# Fitting a nanobody to a tetracycline repressor-like domain

A lone tryptophan sits on a helix at one side of this binding site, among aliphatic and aromatic side chains interspersed with polar ones. It belongs to our target, a tetracycline repressor-like C-terminal domain-containing protein from Pseudomonadota. The binder is a 118-residue nanobody.

Target sequence: MGIDPLRGCPFQNLSQEMSGLDEDFQSYFATLFGRWRGAIAAALAKGQANGTVRKDIDPECVATLVVASHQGVVSMIKATQDKNVGHAAATAFFDYLESLRP

Starting nanobody: QVQLQESGGGLVQAGGSLRLSCAASGYLFFLYSMGWYRQAPGKEREFVAAIDPLDITNYADSVKGRFTISRDNAKNTVYLQMNSLKPEDTAVYYCAASFGFGSEFDYWGQGTQVTVSS

Predicted structure:
């Protein structure tokens, strides 16, 4: 006897609950990082067009690096609570941003 | 690294308007969230308004409908248009900045005094 169509499949319902919870976490993080990265990429491309960002970089790749690096710096500062580590990481991050000048 | 300098404060009668400006120095200003905070004598600094890199804005309940935050990325400047001012809006107003979408602001201006007389 197959699954009652009106009740739905027991495994499908369990899968949807687990996928829904997992998808909610994944969707939230993907949405946040995707919008953030997308905004940075668009702004970098605009900077290339108006001469404020060097043209020999890929805006999508650089945007990904910027987001990943910033989150890494924040996470490292919180994990170590060490001012010297935080200063070094932030300095390197902002030095990288300065390197994007034409 | 960003340096911030506020201007536009002053004395205004209740019901009046002021526009605060915050000039930011720093590369890639468009990647920063910007905010305005205020501190009245004897009180803690409180949030007023913020705008993120996607131009999404947020306001304290006490200023909604009266204050408008905006930014001009070409001029590296953030504005706070303050309308229908009340004596309770009297405070030193601080511009603040954080890279990205952070909720904790790392860079602060020196503040500009706003005084609203009745």
């Amino acid at each position: 006897m197959g699954i009652d169509p009106l009740r739905g499949c027991p495994f499908q319902n369990l899968s949807q609950e687990m996928s829904g919870l997992d998808e909610d976490f994944q969707s939230y993080f993907a949405t946040l990082f995707g919008r953030w990265r997308g905004a940075i990429a668009a702004a970098l491309a605009k900077g290339q067009a108006n001469g404020t960002v060097r043209k020999d970089i890929d805006p999508e790749c650089v945007a990904t690096l910027v987001v990943a690096s910033h989150q890494g710096v924040v996470s490292m500062i919180k994990a170590t609570q060490d001012k010297n580590v935080g200063h070094a990481a932030a300095t390197a991050f902002f030095d990288y941003l300065e390197s994007l000048r034409p | 690294q960003v340096q911030l300098q506020e201007s536009g404060g002053g004395l205004v009668q209740a019901g009046g308007s002021l526009r605060l400006s915050c000039a930011a120095s720093g590369y890639l200003f468009f990647l920063y969230s910007m905010g305005w905070y205020r501190q009245a004598p004897g009180k803690e600094r409180e949030f007023v308004a913020a705008i993120d890199p996607l131009d999404i804005t947020n306001y304290a309940d006490s200023v909604k409908g009266r204050f408008t935050i905006s930014r001009d990325n070409a001029k590296n400047t953030v504005y706070l248009q303050m309308n229908s001012l009340k004596p309770e809006d009297t405070a030193v107003y601080y511009c603040a900045a954080s890279f990205g979408f952070g909720s904790e602001f790392d860079y602060w201006g020196q503040g500009t005094q706003v005084t609203v007389s009745s």

No experiments stand behind these structures or binding outcomes; all are computed predictions. Numbering is sequential along each chain, with no antibody scheme.

In the starting model, the binder's CDR1 loop lays Y27 against the target's C-terminal end, while its L28, F30 and L31 meet target L97, A43 and I40, respectively. CDR2 sits by the tryptophan, target W36, and CDR3 contributes binder F99 and F101. Substitutions are always in the binder, and each trial is compared with the reference, the best design so far.

Trial 1. L28->E, F30->S and Y32->D change CDR1 together, and the predicted effect on binding is strongly unfavorable. The original residues rest on target L97 and A43 and graze F94, whereas the variant cannot be placed reliably. Putting polar and charged groups against hydrophobic surface is the likely problem, though no single substitution can be blamed.

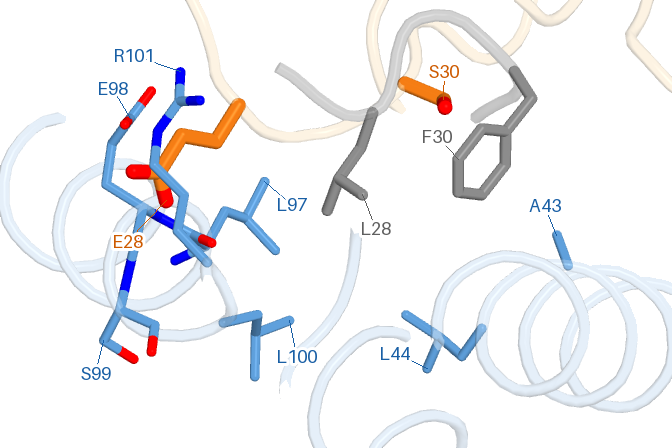
L28->E and F30->S overlaid on the reference pose near target L97 and A43, with old side chains gray, new ones orange and target residues blue. Here and below, any dashes link polar atoms that lie close in one sampled model; some don't hold up in repeat predictions, and the text doesn't count them.

Trial 2. Variant Y27->Q, set against the target, shows a large predicted loss in affinity. The tyrosine hydrogen-bonds to the backbone of target T52, L100 and R101 and also lies against L97 and E98. With glutamine, no dependable pose emerges. Glutamine can hydrogen-bond too, so the ring's reach and packing surface probably matter.

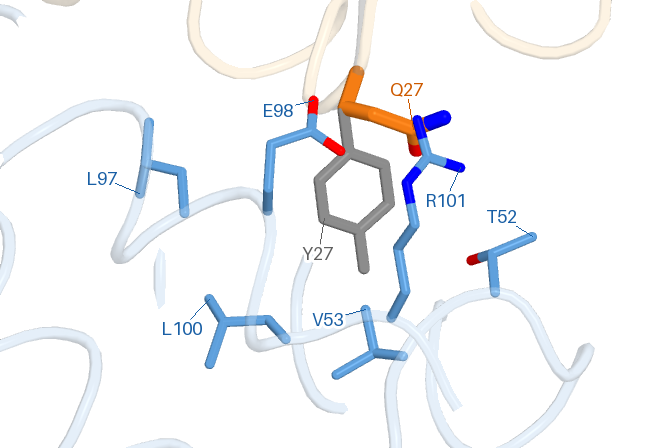
Y27->Q overlaid on the reference pose beside target T52, L100 and R101.

Trial 3. With P53->L in CDR2 and F99->I and G100->L in CDR3, predicted engagement with the target intensifies. Binder position 53 leaves target W36, position 99 keeps only target F94 and L97, and the new leucine at 100 brushes target F93. Binder L54 also loses target R35. These sparser contacts do not explain the gain. All three substitutions enter the reference.

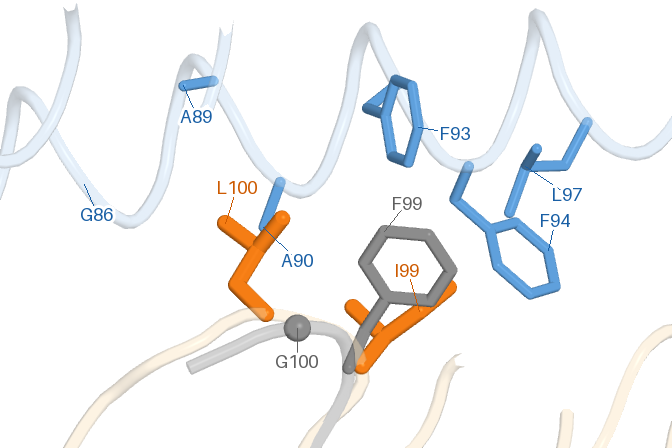
F99->I and G100->L near target F93, F94 and L97, with the old binder overlaid on the new pose.

Trial 4. In the modelled complex, L31->F is an affinity-enhancing change. This CDR1 position keeps target I40 and L97 and now reaches L44 and F93. The pose adjusts, bringing binder F30 onto target A39 and I40, and binder I99 onto target A90. The larger ring appears to fill the hydrophobic space between helices better than leucine does, and it is carried forward.

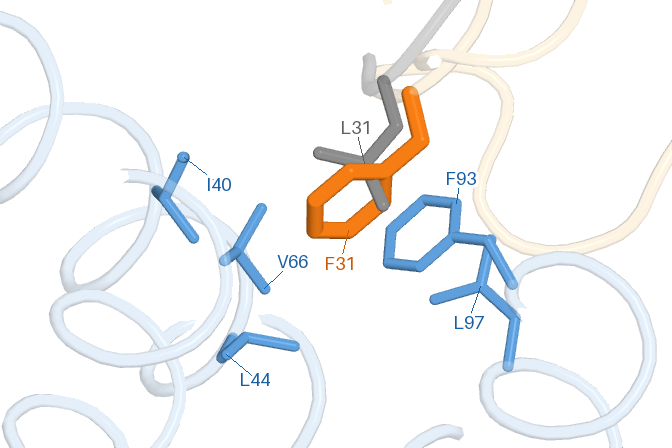
L31->F among target I40, L44, F93 and L97.

Trial 5. For F31->L, I99->L and G102->L, the predicted direction of binding is downward. Binder L102 gains packing against target H70, V73, A90 and F93, and binder E104 forms a salt bridge with target K83. But position 31 gives up target L44 and F93, and the shifted binder loses other packing. The additions evidently fail to cover the losses.

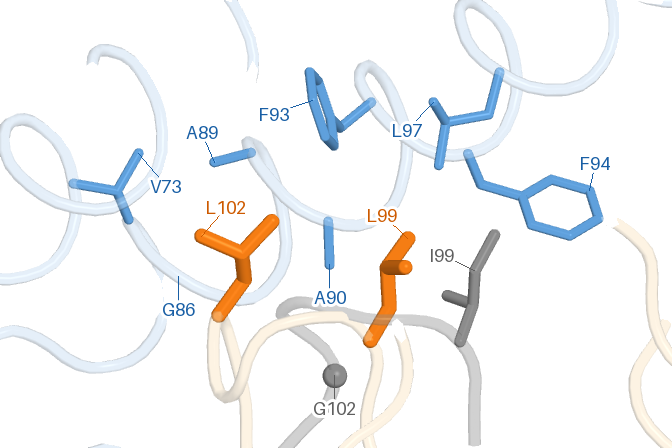
I99->L and G102->L near target V73, A90, F93 and F94.

Trial 6. E104->D is evaluated for binding, and the computed call is neutral. The CDR3 glutamate has no lasting target partner here, and aspartate only skims target K83. Shortening a peripheral side chain while keeping its charge seems to matter little. The reference keeps E104.

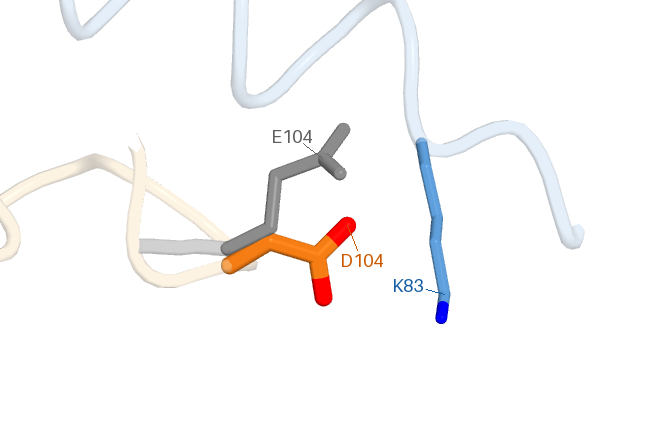
E104->D beside target K83.

Trial 7. The variant with Y27->W, L53->F and L54->D shows a large loss in predicted affinity. Previously, these positions grip the target's C-terminal end, graze I40 and lean on W36; now there is no trustworthy pose. Tryptophan may not reproduce tyrosine's hydrogen-bond geometry, and aspartate may suit target W36 poorly, but their effects cannot be separated.

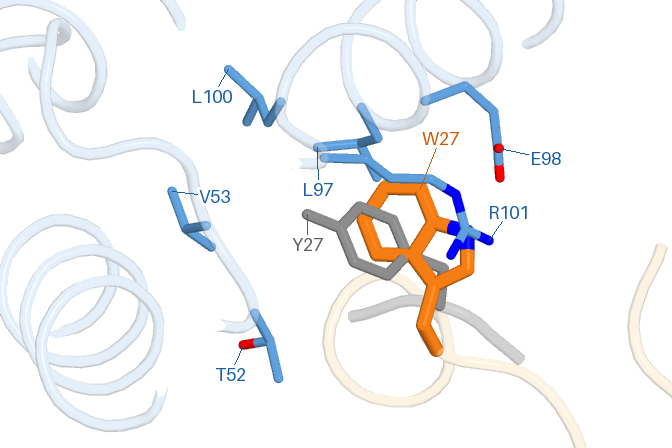
Y27->W overlaid on the reference pose near target T52, L97 and R101.

Trial 8. With L100->G, predicted engagement fades sharply. In the current reference, binder L100 nestles against target W36, H70 and F93, and without it the model finds no convincing placement. Glycine removes that packing and probably loosens CDR3. The starting design has glycine here, so the interface seems to have grown dependent on leucine.

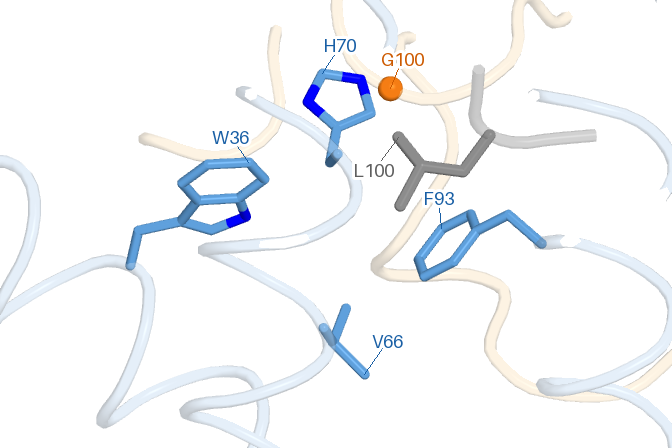
Binder L100->G among target W36, H70 and F93.

Trial 9. For the binder in complex, S103->P is predicted to enhance affinity. Serine only brushes target K83, while proline sits against K83, G86 and H87. Next door, binder E104 gains a salt bridge to target K83 and packing on H87. Proline plausibly adds contact surface while holding CDR3 in a useful shape. It joins the reference.

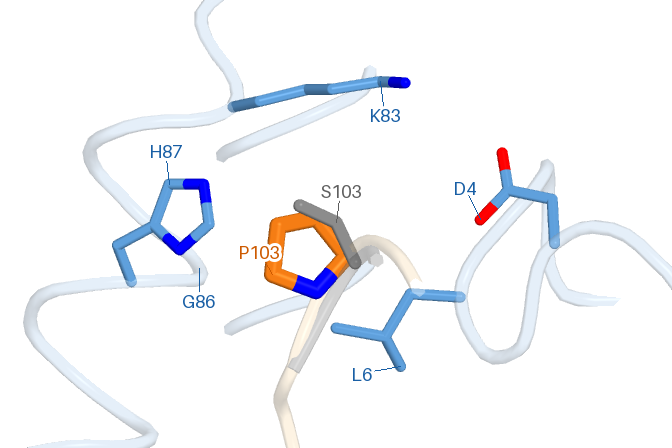
S103->P beside target K83, G86 and H87.

Trial 10. F30->Y, L54->P and S98->P send predicted binding steeply downward. Binder F30 had covered target A39, I40 and A43, binder L54 had met target W36, and binder S98 had no regular partner. The variant's pose is unresolved. A hydroxyl on a nonpolar patch or loops distorted by proline could each be responsible.

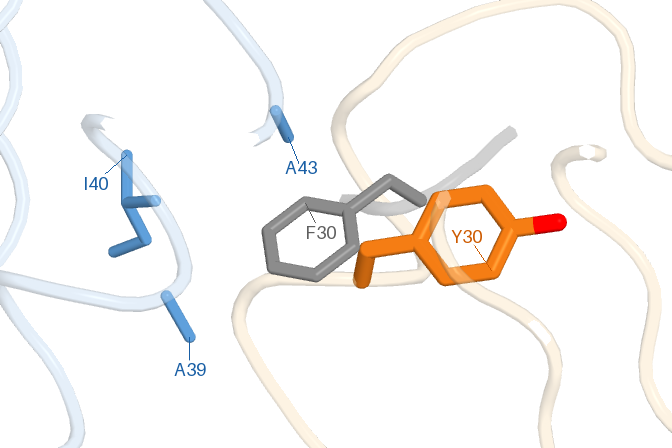
F30->Y beside target A39, I40 and A43.

Trial 11. For F31->L, I99->R and G102->F, the computed call on binding is strongly unfavorable. Position 31 again loses target L44 and F93, and arginine at 99 keeps target A90 and F94 but also leaves F93. Binder F102 picks up target H87 and A90. Thinner packing around target F93 and a charge in hydrophobic surroundings are both plausible costs.

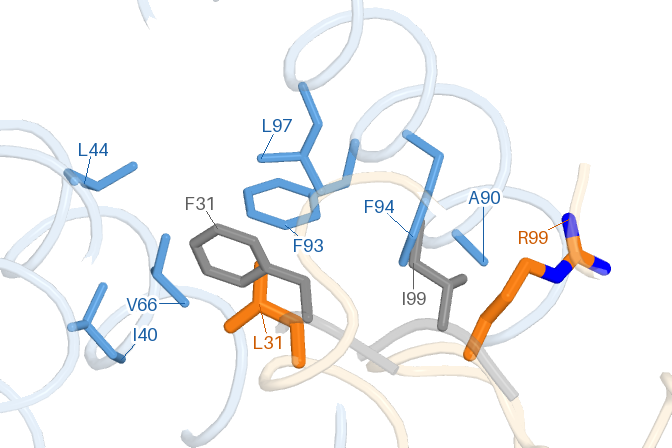
F31->L and I99->R near target I40, L44, F93 and F94.

Trial 12. Variant G102->S brings a predicted gain in affinity. Like glycine, serine lightly touches target G86 and A90, and it adds a glancing contact with H87. Binder E104 also gains a hydrogen bond to that histidine. These modest differences leave the cause uncertain, though serine may steady the loop by restricting its backbone. S102 is carried forward.

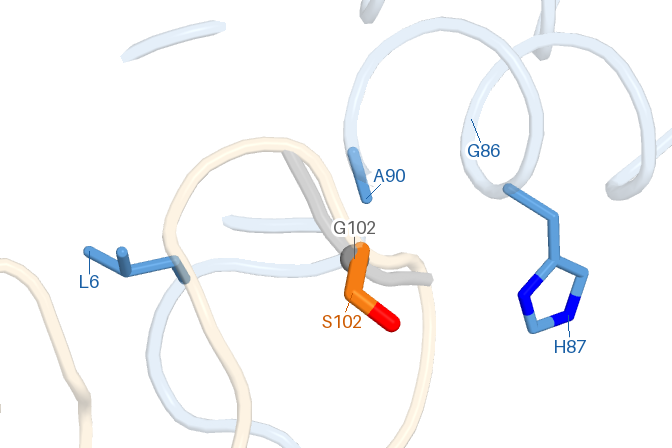
G102->S near target G86, H87 and A90.

Trial 13. The Y32->Q variant's engagement is expected to fade greatly. This CDR1 tyrosine hardly meets target F94, while glutamine hydrogen-bonds to target H70. However, the binder moves, making new contacts with target P5, F11 and W36 while its Y27 loses the backbone bonds to target L100 and R101. Binder Y32 may therefore support the pose despite its faint contact.

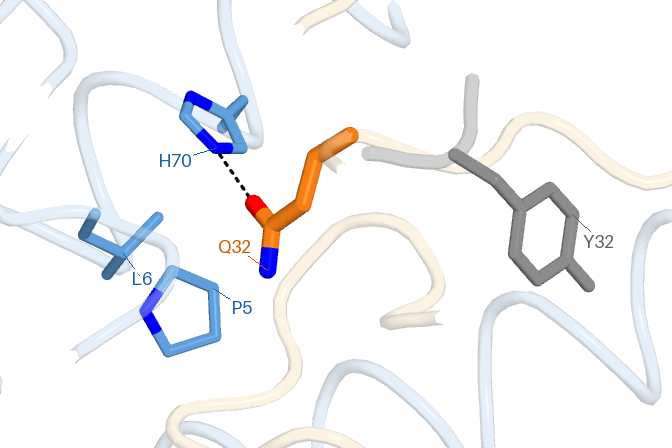
Y32->Q near target P5, L6 and H70, with the old binder overlaid on the new pose.

Trial 14. In the modelled complex, P103->G is an affinity-reducing change. Packing against target K83, G86 and H87 gives way to a passing touch on P5, and binder E104 no longer rests on target H87. As with serine here, the result suggests that proline's ring, its rigidity or both are useful.

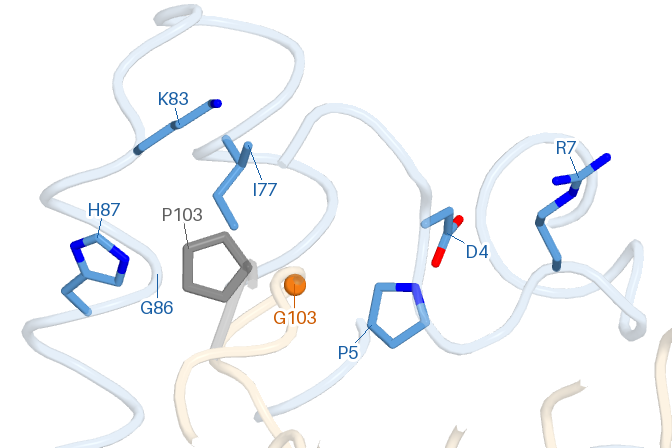
P103->G near target P5, K83, G86 and H87.

Trial 15. E104->T moves predicted binding in no clear direction. Threonine still lies against target H87 but lacks glutamate's hydrogen bond to it. Neither that bond nor the negative charge appears essential, which also makes the bond a doubtful explanation for trial 12. The reference is unchanged.

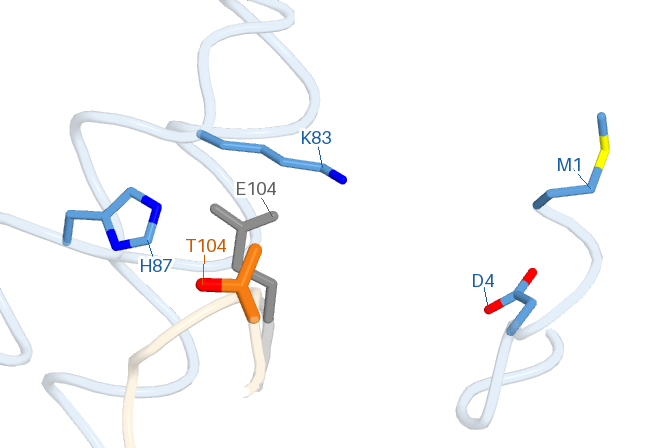
E104->T beside target K83 and H87.

Trial 16. Y27->Q is evaluated on the current reference, and the binding prediction is strongly unfavorable. This time a pose shows what goes missing: glutamine retains only packing on target R101, with none of tyrosine's backbone hydrogen bonds. Binder L28 also trades target V53 for F94. The improvements elsewhere apparently cannot replace this anchor.

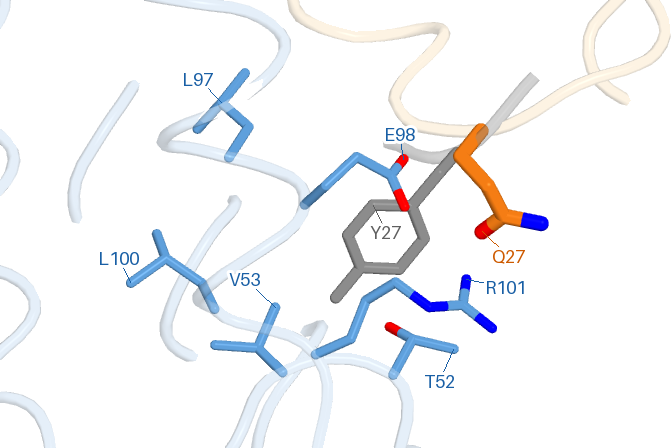
Y27->Q among target T52, L97, L100 and R101.

Trial 17. Variant F101->W shows a loss in computed affinity. Phenylalanine fits among target S69, H70, V73, A89, A90 and F93. Tryptophan keeps all but A90 and adds a hydrogen bond to target H70, yet binder L100 loses that histidine and binder Y27 loses target E98. The bigger ring may disturb neighboring packing by more than its new bond repays.

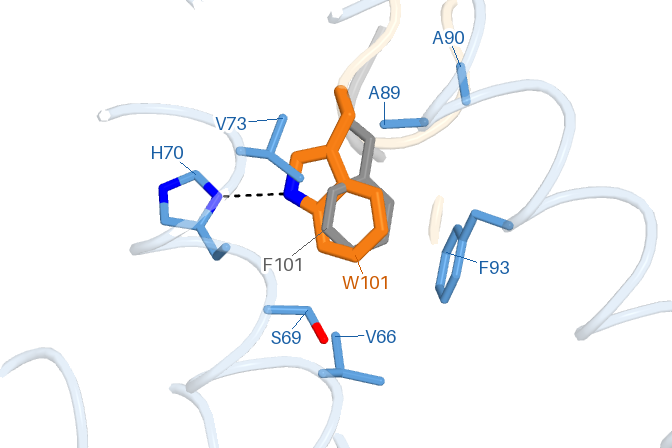
F101->W among target S69, H70, V73 and F93.

Trial 18. With I99->F, S102->G and P103->S, modelled engagement fades sharply. Position 99 loses target F93, position 102 drops its light contacts, and position 103 merely grazes target K83. As the pose moves, binder Y27 loses its bonds to the backbone of target T52 and L100. Together, these CDR3 reversions seem to unsettle CDR1 as well.

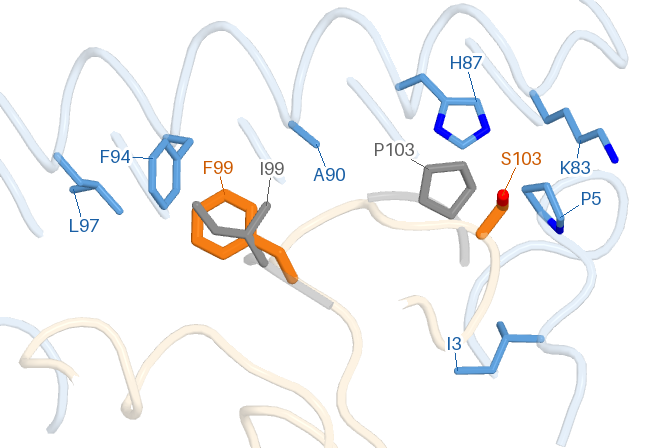
I99->F and P103->S near target K83, H87, A90 and F94.

Trial 19. In the complex, F31->L, I99->F and E104->D are predicted to reduce affinity greatly. Aspartate keeps the contacts with target H87 and forms a salt bridge to K83. However, positions 31 and 99 both lose target F93, the former also loses L44, and binder L100 leaves target W36. A polar gain at the rim seems unable to offset poorer central packing.

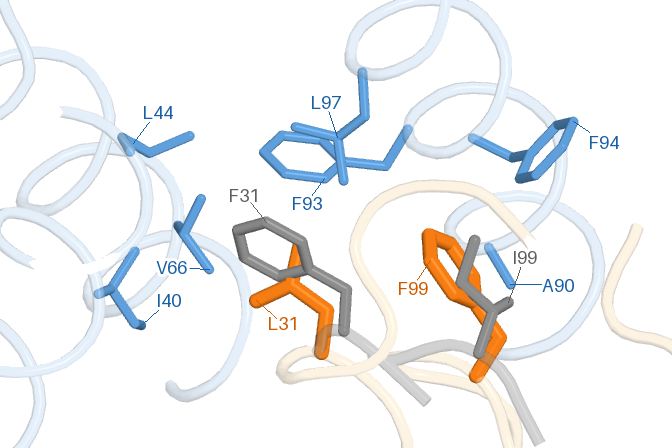
I99->F and F31->L near target I40, L44, F93 and L97.

The best design is the reference set in trial 12, carrying L31->F, P53->L, F99->I, G100->L, G102->S and S103->P. It is predicted to bind far better than the start, and its interface is modelled with confidence.

Final nanobody: QVQLQESGGGLVQAGGSLRLSCAASGYLFFFYSMGWYRQAPGKEREFVAAIDLLDITNYADSVKGRFTISRDNAKNTVYLQMNSLKPEDTAVYYCAASILFSPEFDYWGQGTQVTVSS

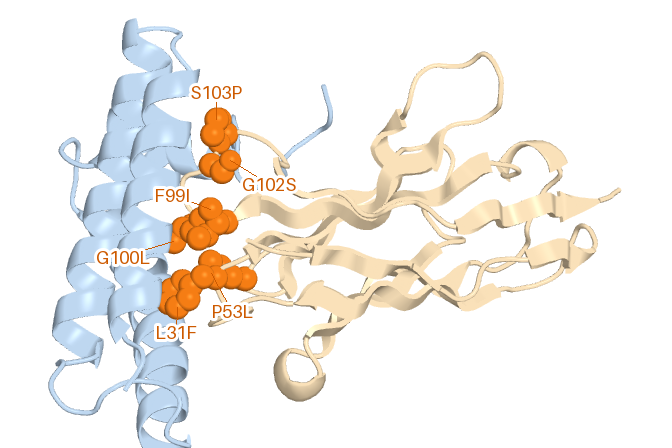
The whole final complex, with the target pale blue, the binder pale orange and side chains that differ from the start as orange spheres.

What does this target want? In CDR1, the predictions favor tyrosine at 27, combining ring packing with hydrogen bonds to the target backbone, and phenylalanine at 31, spanning target I40, L44, F93 and L97. They also favor keeping binder Y32, perhaps as a support. Binder L28, F30 and CDR2's L54 add hydrophobic contacts, though none is tested alone.

In CDR3, the models favor surrounding target F93 with nonpolar side chains: leucine at 100, which also reaches target W36, phenylalanine at 101, and isoleucine at 99, the last supported only by combined substitutions. Serine at 102 and proline at 103 suit the edge near target H87, while position 104 tolerates glutamate, aspartate or threonine.

The predictions argue against glutamine at binder positions 27 or 32, glycine at 100 or 103, tryptophan at 101 and, less certainly, charges on the hydrophobic face. An extra hydrogen bond or salt bridge is not expected to pay for disturbing the central packing or the tyrosine anchor.